# Mutating a minibinder against a Sandaracinus amylolyticus sensor protein

The target is the two-component hybrid sensor and regulator from Sandaracinus amylolyticus.

Target sequence: MQLEGITALVVDDHRDTLELAGMVLEWDGAHVLEAKSAEEALKLLDRNVVDVVVCDIYLPRLDGRAFVRELRRRHDQKREIPALAVSGDADPERVQLALDAGFDKFQAKPLDTDVLVEQVRRLVGR

Starting binder: EEEEEEEGVSGEELEIEAEIEEVIERIRELKEEYNEAVREAKEQGISEEEFQKYLRPFVKAFRRLQRRLFRLRFRLRRLRR

In silico complex, binder last:
Amino acid sequence: MQLEGITALVVDDHRDTLELAGMVLEWDGAHVLEAKSAEEALKLLDRNVVDVVVCDIYLPRLDGRAFVRELRRRHDQKREIPALAVSGDADPERVQLALDAGFDKFQAKPLDTDVLVEQVRRLVGR
Amino acid sequence: EEEEEEEGVSGEELEIEAEIEEVIERIRELKEEYNEAVREAKEQGISEEEFQKYLRPFVKAFRRLQRRLFRLRFRLRRLRR
Repeated sequence: MQLEGITALVVDDHRDTLELAGMVLEWDGAHVLEAKSAEEALKLLDRNVVDVVVCDIYLPRLDGRAFVRELRRRHDQKREIPALAVSGDADPERVQLALDAGFDKFQAKPLDTDVLVEQVRRLVGR
Repeated sequence: EEEEEEEGVSGEELEIEAEIEEVIERIRELKEEYNEAVREAKEQGISEEEFQKYLRPFVKAFRRLQRRLFRLRFRLRRLRR
């Protein structure tokens, strides 16, 4: 399994997308933590080992760019956790804004399951 | 005949193993169907918002197959104790 021993945090307010991404990563061996908001995701980061984040840019209240900025402002090793941005808006300017905020890579929705696993695998050094 | 129940791998164990493999193949097929739908949606210019209505059937099917796989593996472990 390509992601054995990896803990992934998936953040998306859309239930079916969150479940799909989670089940796909779990199928390839990851332990998955799910959050429906950036606030919930930040709490999970405080309490768990996380090796990679997959985060929707468009979230209610605190959006994905604000989330990754908070992640990158941490004073511990968790600030370096690789982060994959996902969005239905793949406009190059929007992609660059996500990367500037602190995301390492971007994937356009709807998510291809093989591409998702491959991008996560690359991010965690597999 | 009941004599086969006391030899090595039982008939019931073999049937459960075969069902497990069938479910794994069904999951692989479901992922391929989903990725084909993603590819077609992108080619046709279907928005992510519109594609979301196709997610629910795939998520439900994945969940159902994963639950079946869990139950089969649990049954197999009990037989092997």

Nothing here was measured experimentally; all structures and binding effects are computational predictions.

## Round 1: I24E/Q66F/F70R

For the I24E/Q66F/F70R variant, predicted affinity improved, and all three mutations were carried forward. On the binder's second helix, Q66 had touched target M23, whereas F66 reached both M23 and W27. An aromatic ring suits that greasy pair, though its contribution was not isolated. On the first helix, E24 lay against target W27 as isoleucine had. Binder position 70 made no lasting contact either way.

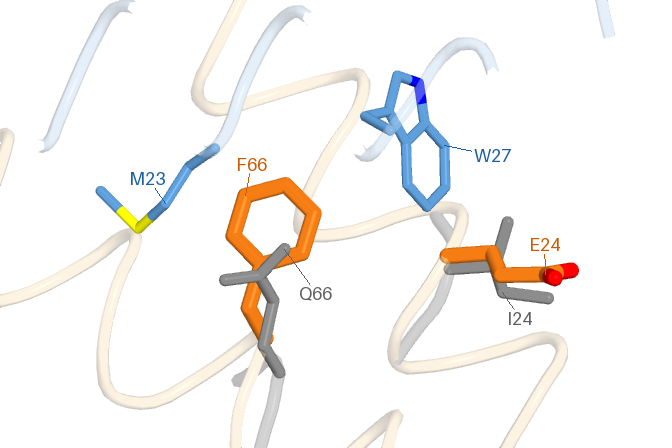
Q66F and I24E beside target M23 and W27, with old side chains gray, new ones orange and target residues blue. In every panel, a dashed line is a polar contact in that particular model; the description keeps to bonds found in a majority of the models.

## Round 2: R28F/K42F/R56A

With R28F/K42F/R56A, predicted binding was about level with the best design so far, which stayed in place. Binder F42 gave up lysine's hydrogen bond to the target P110 backbone but rested against A108 and P110. A56 lost the salt bridge to target D16, and F28 found no steady partner. Either those polar contacts mattered little or the new packing compensated.

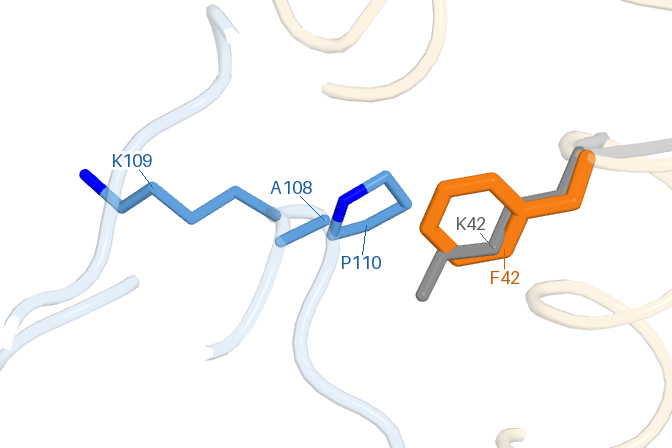
K42F beside target A108, K109 and P110.

## Round 3: E48R/R63Q/F66L/L69M

Edited by E48R/R63Q/F66L/L69M, the binder was expected to bind about as strongly, and the mutations were dropped. Binder R48 put a positive charge near target K109, where glutamate had formed a salt bridge. Q63 swapped a salt bridge to target E19 for a hydrogen bond and touched M23. Binder L66 and M69 preserved the hydrophobic contacts, suggesting that position 66 need not be aromatic.

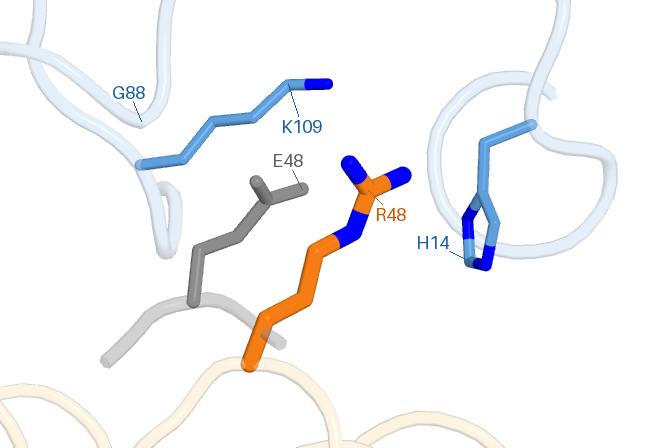
E48R beside target H14, G88 and K109.

## Round 4: N35D/K42E/E48M/F51I

For the N35D/K42E/E48M/F51I variant, modelled affinity declined. On the first helix, D35 kept asparagine's hydrogen bonds to target T113 but brought a negative charge near target D112 and D114, a plausible penalty. The binder also lost its hydrogen bond from position 42 and its salt bridge from position 48, while I51 still touched target P110.

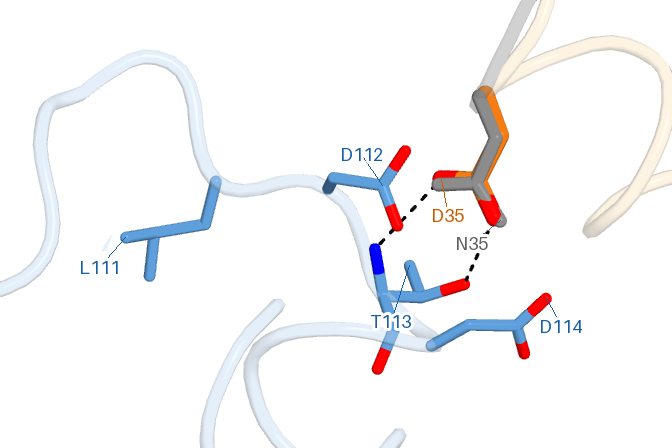
N35D beside target L111, D112, T113 and D114.

## Round 5: E24D/R63M/F66W

With E24D/R63M/F66W, computed binding deteriorated relative to the best design so far. Binder D24 traded packing for a hydrogen bond to target W27, and W66 added a hydrogen bond to target E26. M63, however, could no longer pair with the charge of target E19. That loss may have outweighed the new bonds.

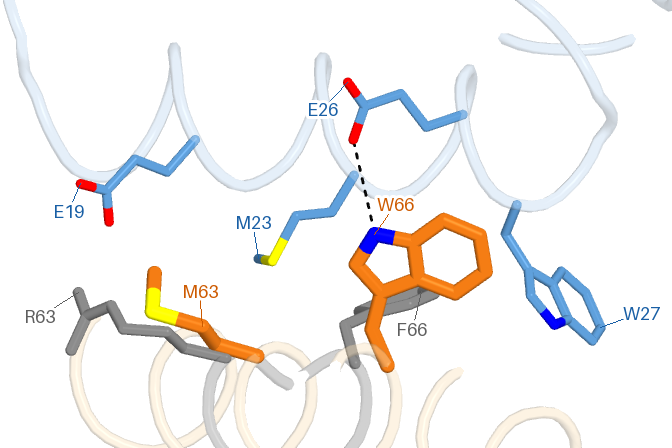
F66W and R63M beside target E19, M23, E26 and W27.

## Round 6: N35D/V38I/R39I/V59I

Carrying N35D/V38I/R39I/V59I, the binder was predicted to bind far less strongly. Its D35 again sat near target D112 and D114, and R39I removed a nearby positive charge, perhaps worsening the repulsion. Binder I38 kept contact with target P110 but lost L111, while I59 shifted from target E19 to L20.

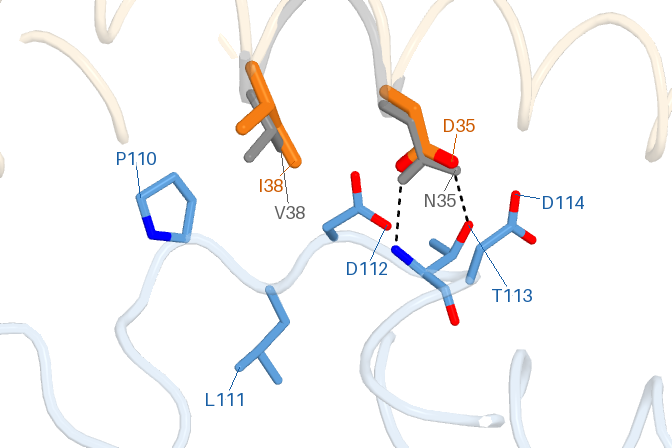
N35D and V38I beside target P110, L111, D112, T113 and D114.

## Round 7: Y34N/R63T/F66M

For the Y34N/R63T/F66M variant, predicted affinity fell. Binder N34 retained the hydrogen bond to the target L111 backbone but lost tyrosine's packing against L20, L111 and T113. T63 gave up the salt bridge to target E19, while M66 still covered target M23 and W27. Either of the shortened side chains at 34 and 63 could have contributed.

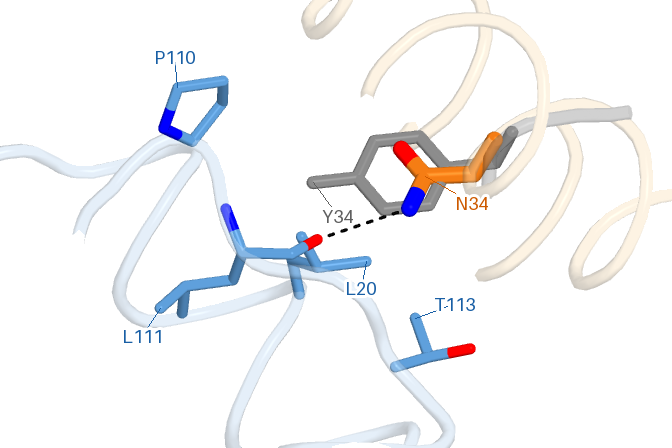
Y34N beside target L20, P110, L111 and T113.

## Round 8: E24R/N35W/K42V/V59W

With E24R/N35W/K42V/V59W, predicted binding deteriorated sharply. The binder could not be placed reliably, so no new contacts explain the result. Its N35 had hydrogen-bonded to target T113 and its V59 had sat against target D16 and E19; tryptophan may have been too bulky at either site.

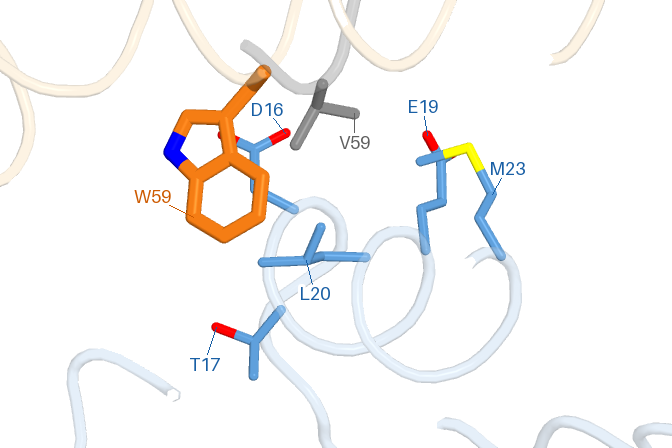
V59W with target D16, T17, E19, L20 and M23.

## Round 9: E48D/R56Y/F66L

Edited by E48D/R56Y/F66L, the binder was expected to bind about as strongly, and nothing was kept. The shorter D48 still formed a salt bridge with target K109, and L66 again covered target M23 and W27. Y56 only grazed target D16, another hint that the salt bridge there was dispensable.

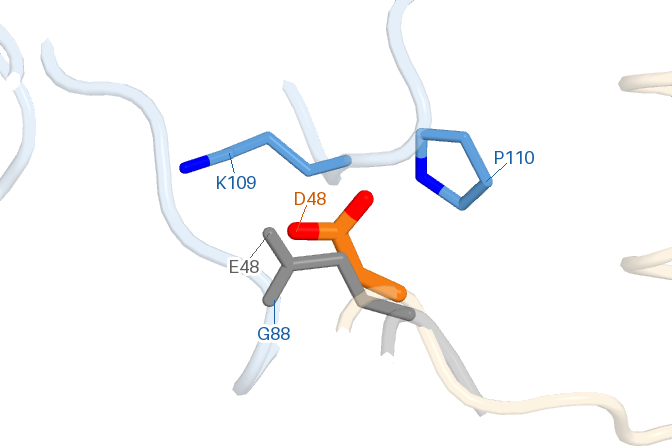
E48D beside target G88, K109 and P110.

## Round 10: N35Y/F51L/R56A

For the N35Y/F51L/R56A variant, computed affinity dropped steeply. Binder Y35 made hydrogen bonds to target T113 and D114, but lost asparagine's bond to the T113 backbone. L51 stayed against target P110. Since R56A had been tolerated in round 2, the larger side chain at 35 or the missing ring at 51 was the likelier cause.

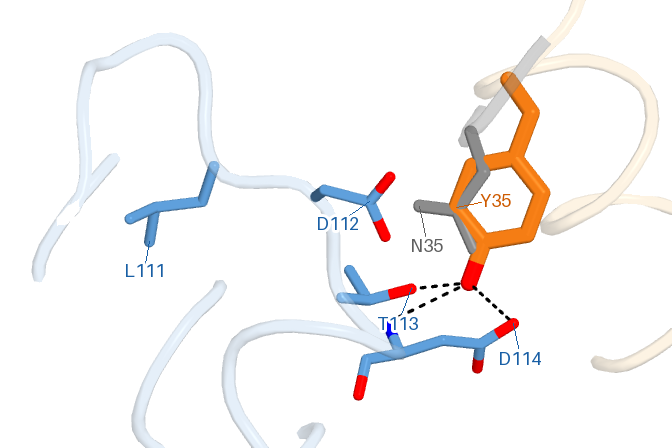
N35Y beside target L111, D112, T113 and D114.

## Round 11: F51H/Q52E/F66E

With F51H/Q52E/F66E, modelled binding weakened against the best design so far. Binder E66 replaced ring packing against target W27 with a hydrogen bond and placed an acid near target E26, probably a poor trade. H51 maintained contact with target P110, and E52 merely brushed target H14.

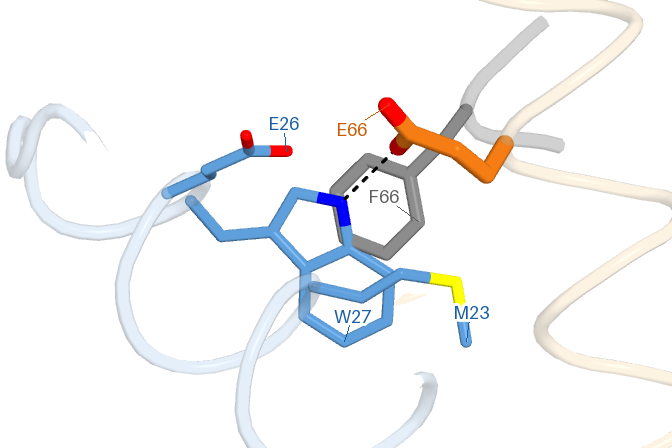
F66E beside target M23, E26 and W27.

## Round 12: E24S/R28Q/F51Y/F62H

Given E24S/R28Q/F51Y/F62H, the binder was predicted to bind much less strongly. Its F62 had spanned target L20 and M23, but the more polar histidine reached only M23. S24 and Q28 had no steady hold on target W27, while Y51 remained on target P110. Thinner coverage of the target's hydrophobic helix face is a reasonable explanation.

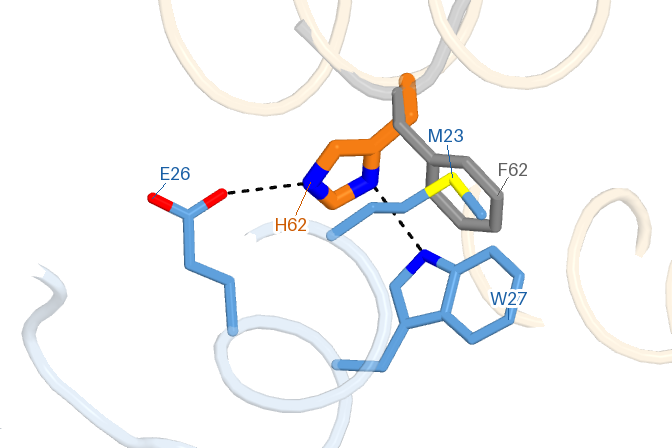
F62H beside target M23, E26 and W27, with the old binder laid onto the new pose.

## Round 13: R28L/R56K/R63Q

For the R28L/R56K/R63Q variant, predicted affinity held roughly steady, so the round 1 design remained the parent. Binder L28 settled against target W27, and K56 preserved the salt bridge to target D16. Q63 again hydrogen-bonded to target E19, suggesting that a neutral polar partner could serve there.

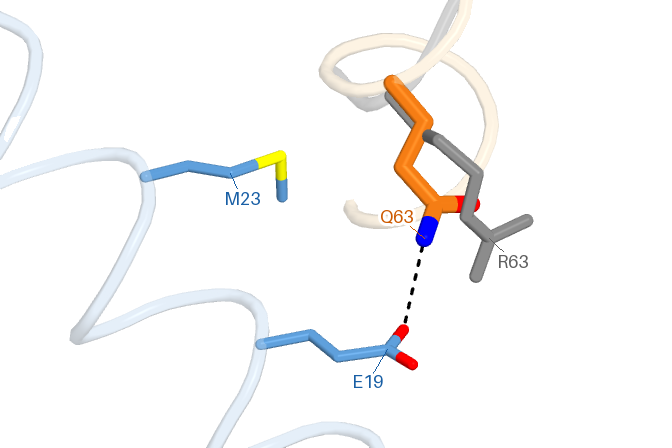
R63Q beside target E19 and M23.

## Round 14: I27M/R28F/Y34H/L55F

With I27M/R28F/Y34H/L55F, predicted binding improved, and all four mutations were carried forward. On the second helix, L55 had touched only target D16, whereas F55 spread across H14, D16, T17 and L20. Binder H34 lost tyrosine's packing but kept the hydrogen bond to the target L111 backbone. M27 stayed against target W27, which F28 only skimmed. The broader reach of F55 may have helped, but it was not tested alone.

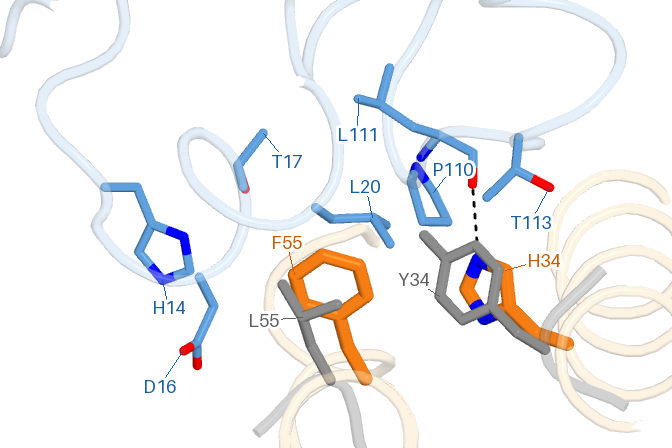
L55F and Y34H beside target H14, D16, T17, L20, P110, L111 and T113.

## Round 15: E48D/F51Y/F55L/L69F

Edited by E48D/F51Y/F55L/L69F, the new parent was expected to bind about as strongly, and it was not replaced. Back as leucine, binder position 55 touched only target D16. Meanwhile, D48 formed a salt bridge with target K109, F69 engaged target W27 and Y51 stayed on target P110. Those gains may have offset the loss, or F55 mattered less than its contacts implied.

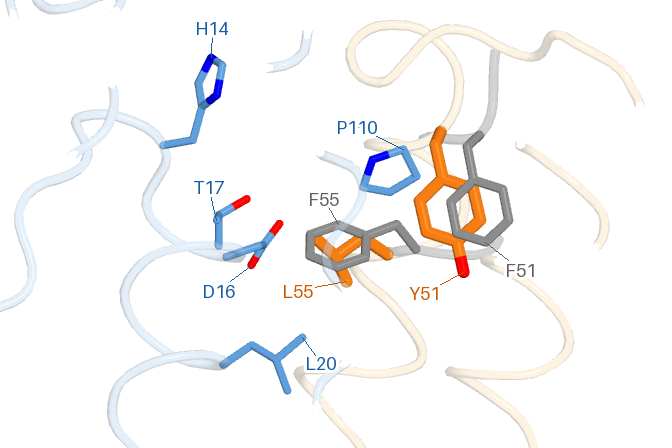
F55L and F51Y beside target H14, D16, T17, L20 and P110.

## Round 16: E32A/V38L/E48I/L69I

For the E32A/V38L/E48I/L69I variant, computed affinity declined. A32 removed an acid near target D114, but L38 lost target L111, I48 left target K109, and I69 had no steady contact. Binder K42 also lost its hydrogen bonds to the backbone of target A108 and P110, suggesting a poorer fit along that stretch.

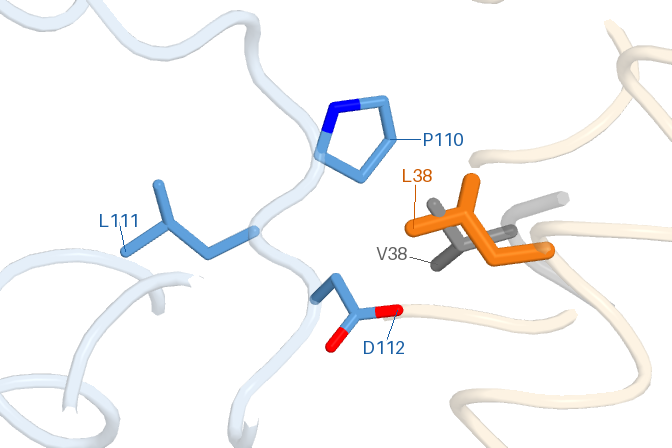
V38L beside target P110, L111 and D112.

## The final design and what the target wants

The best design overall came from round 14 and was predicted to bind far better than the start. It carried I24E/I27M/R28F/Y34H/L55F/Q66F/F70R.

Final binder: EEEEEEEGVSGEELEIEAEIEEVEERMFELKEEHNEAVREAKEQGISEEEFQKYFRPFVKAFRRLFRRLRRLRFRLRRLRR

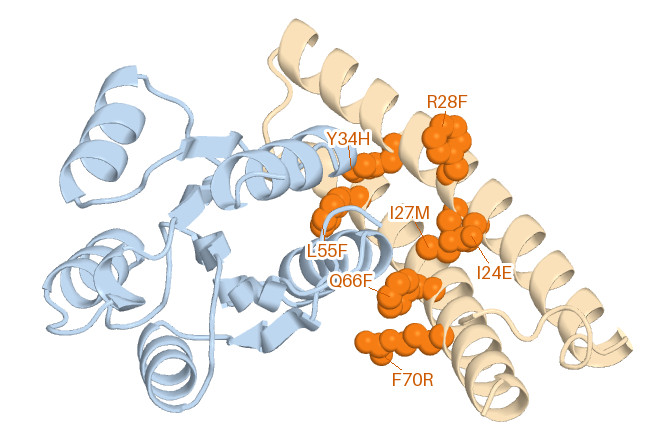
The final complex, with the target pale blue, the binder pale orange and side chains that differ from the start as orange spheres.

The predictions favored hydrophobic cover over target L20, M23, V24 and W27. That meant phenylalanine at binder position 62 and phenylalanine or leucine at 66, supported by M27 and possibly F55. Beside this patch, target E19 was best served by arginine or glutamine at binder position 63.

Along the target loop from K109 to D114, they favored binder N35, a compact valine at 38, phenylalanine or possibly tyrosine at 51, and histidine or tyrosine at 34 to bond with the backbone. Binder positions 28 and 56 appeared forgiving.

Every variant that replaced binder N35 was predicted to bind worse, so acidic or bulky residues there look like the clearest thing to avoid. Histidine at 62 and glutamate at 66 also appeared unfavorable. Because the mutations always came in groups, each of these preferences remains an inference.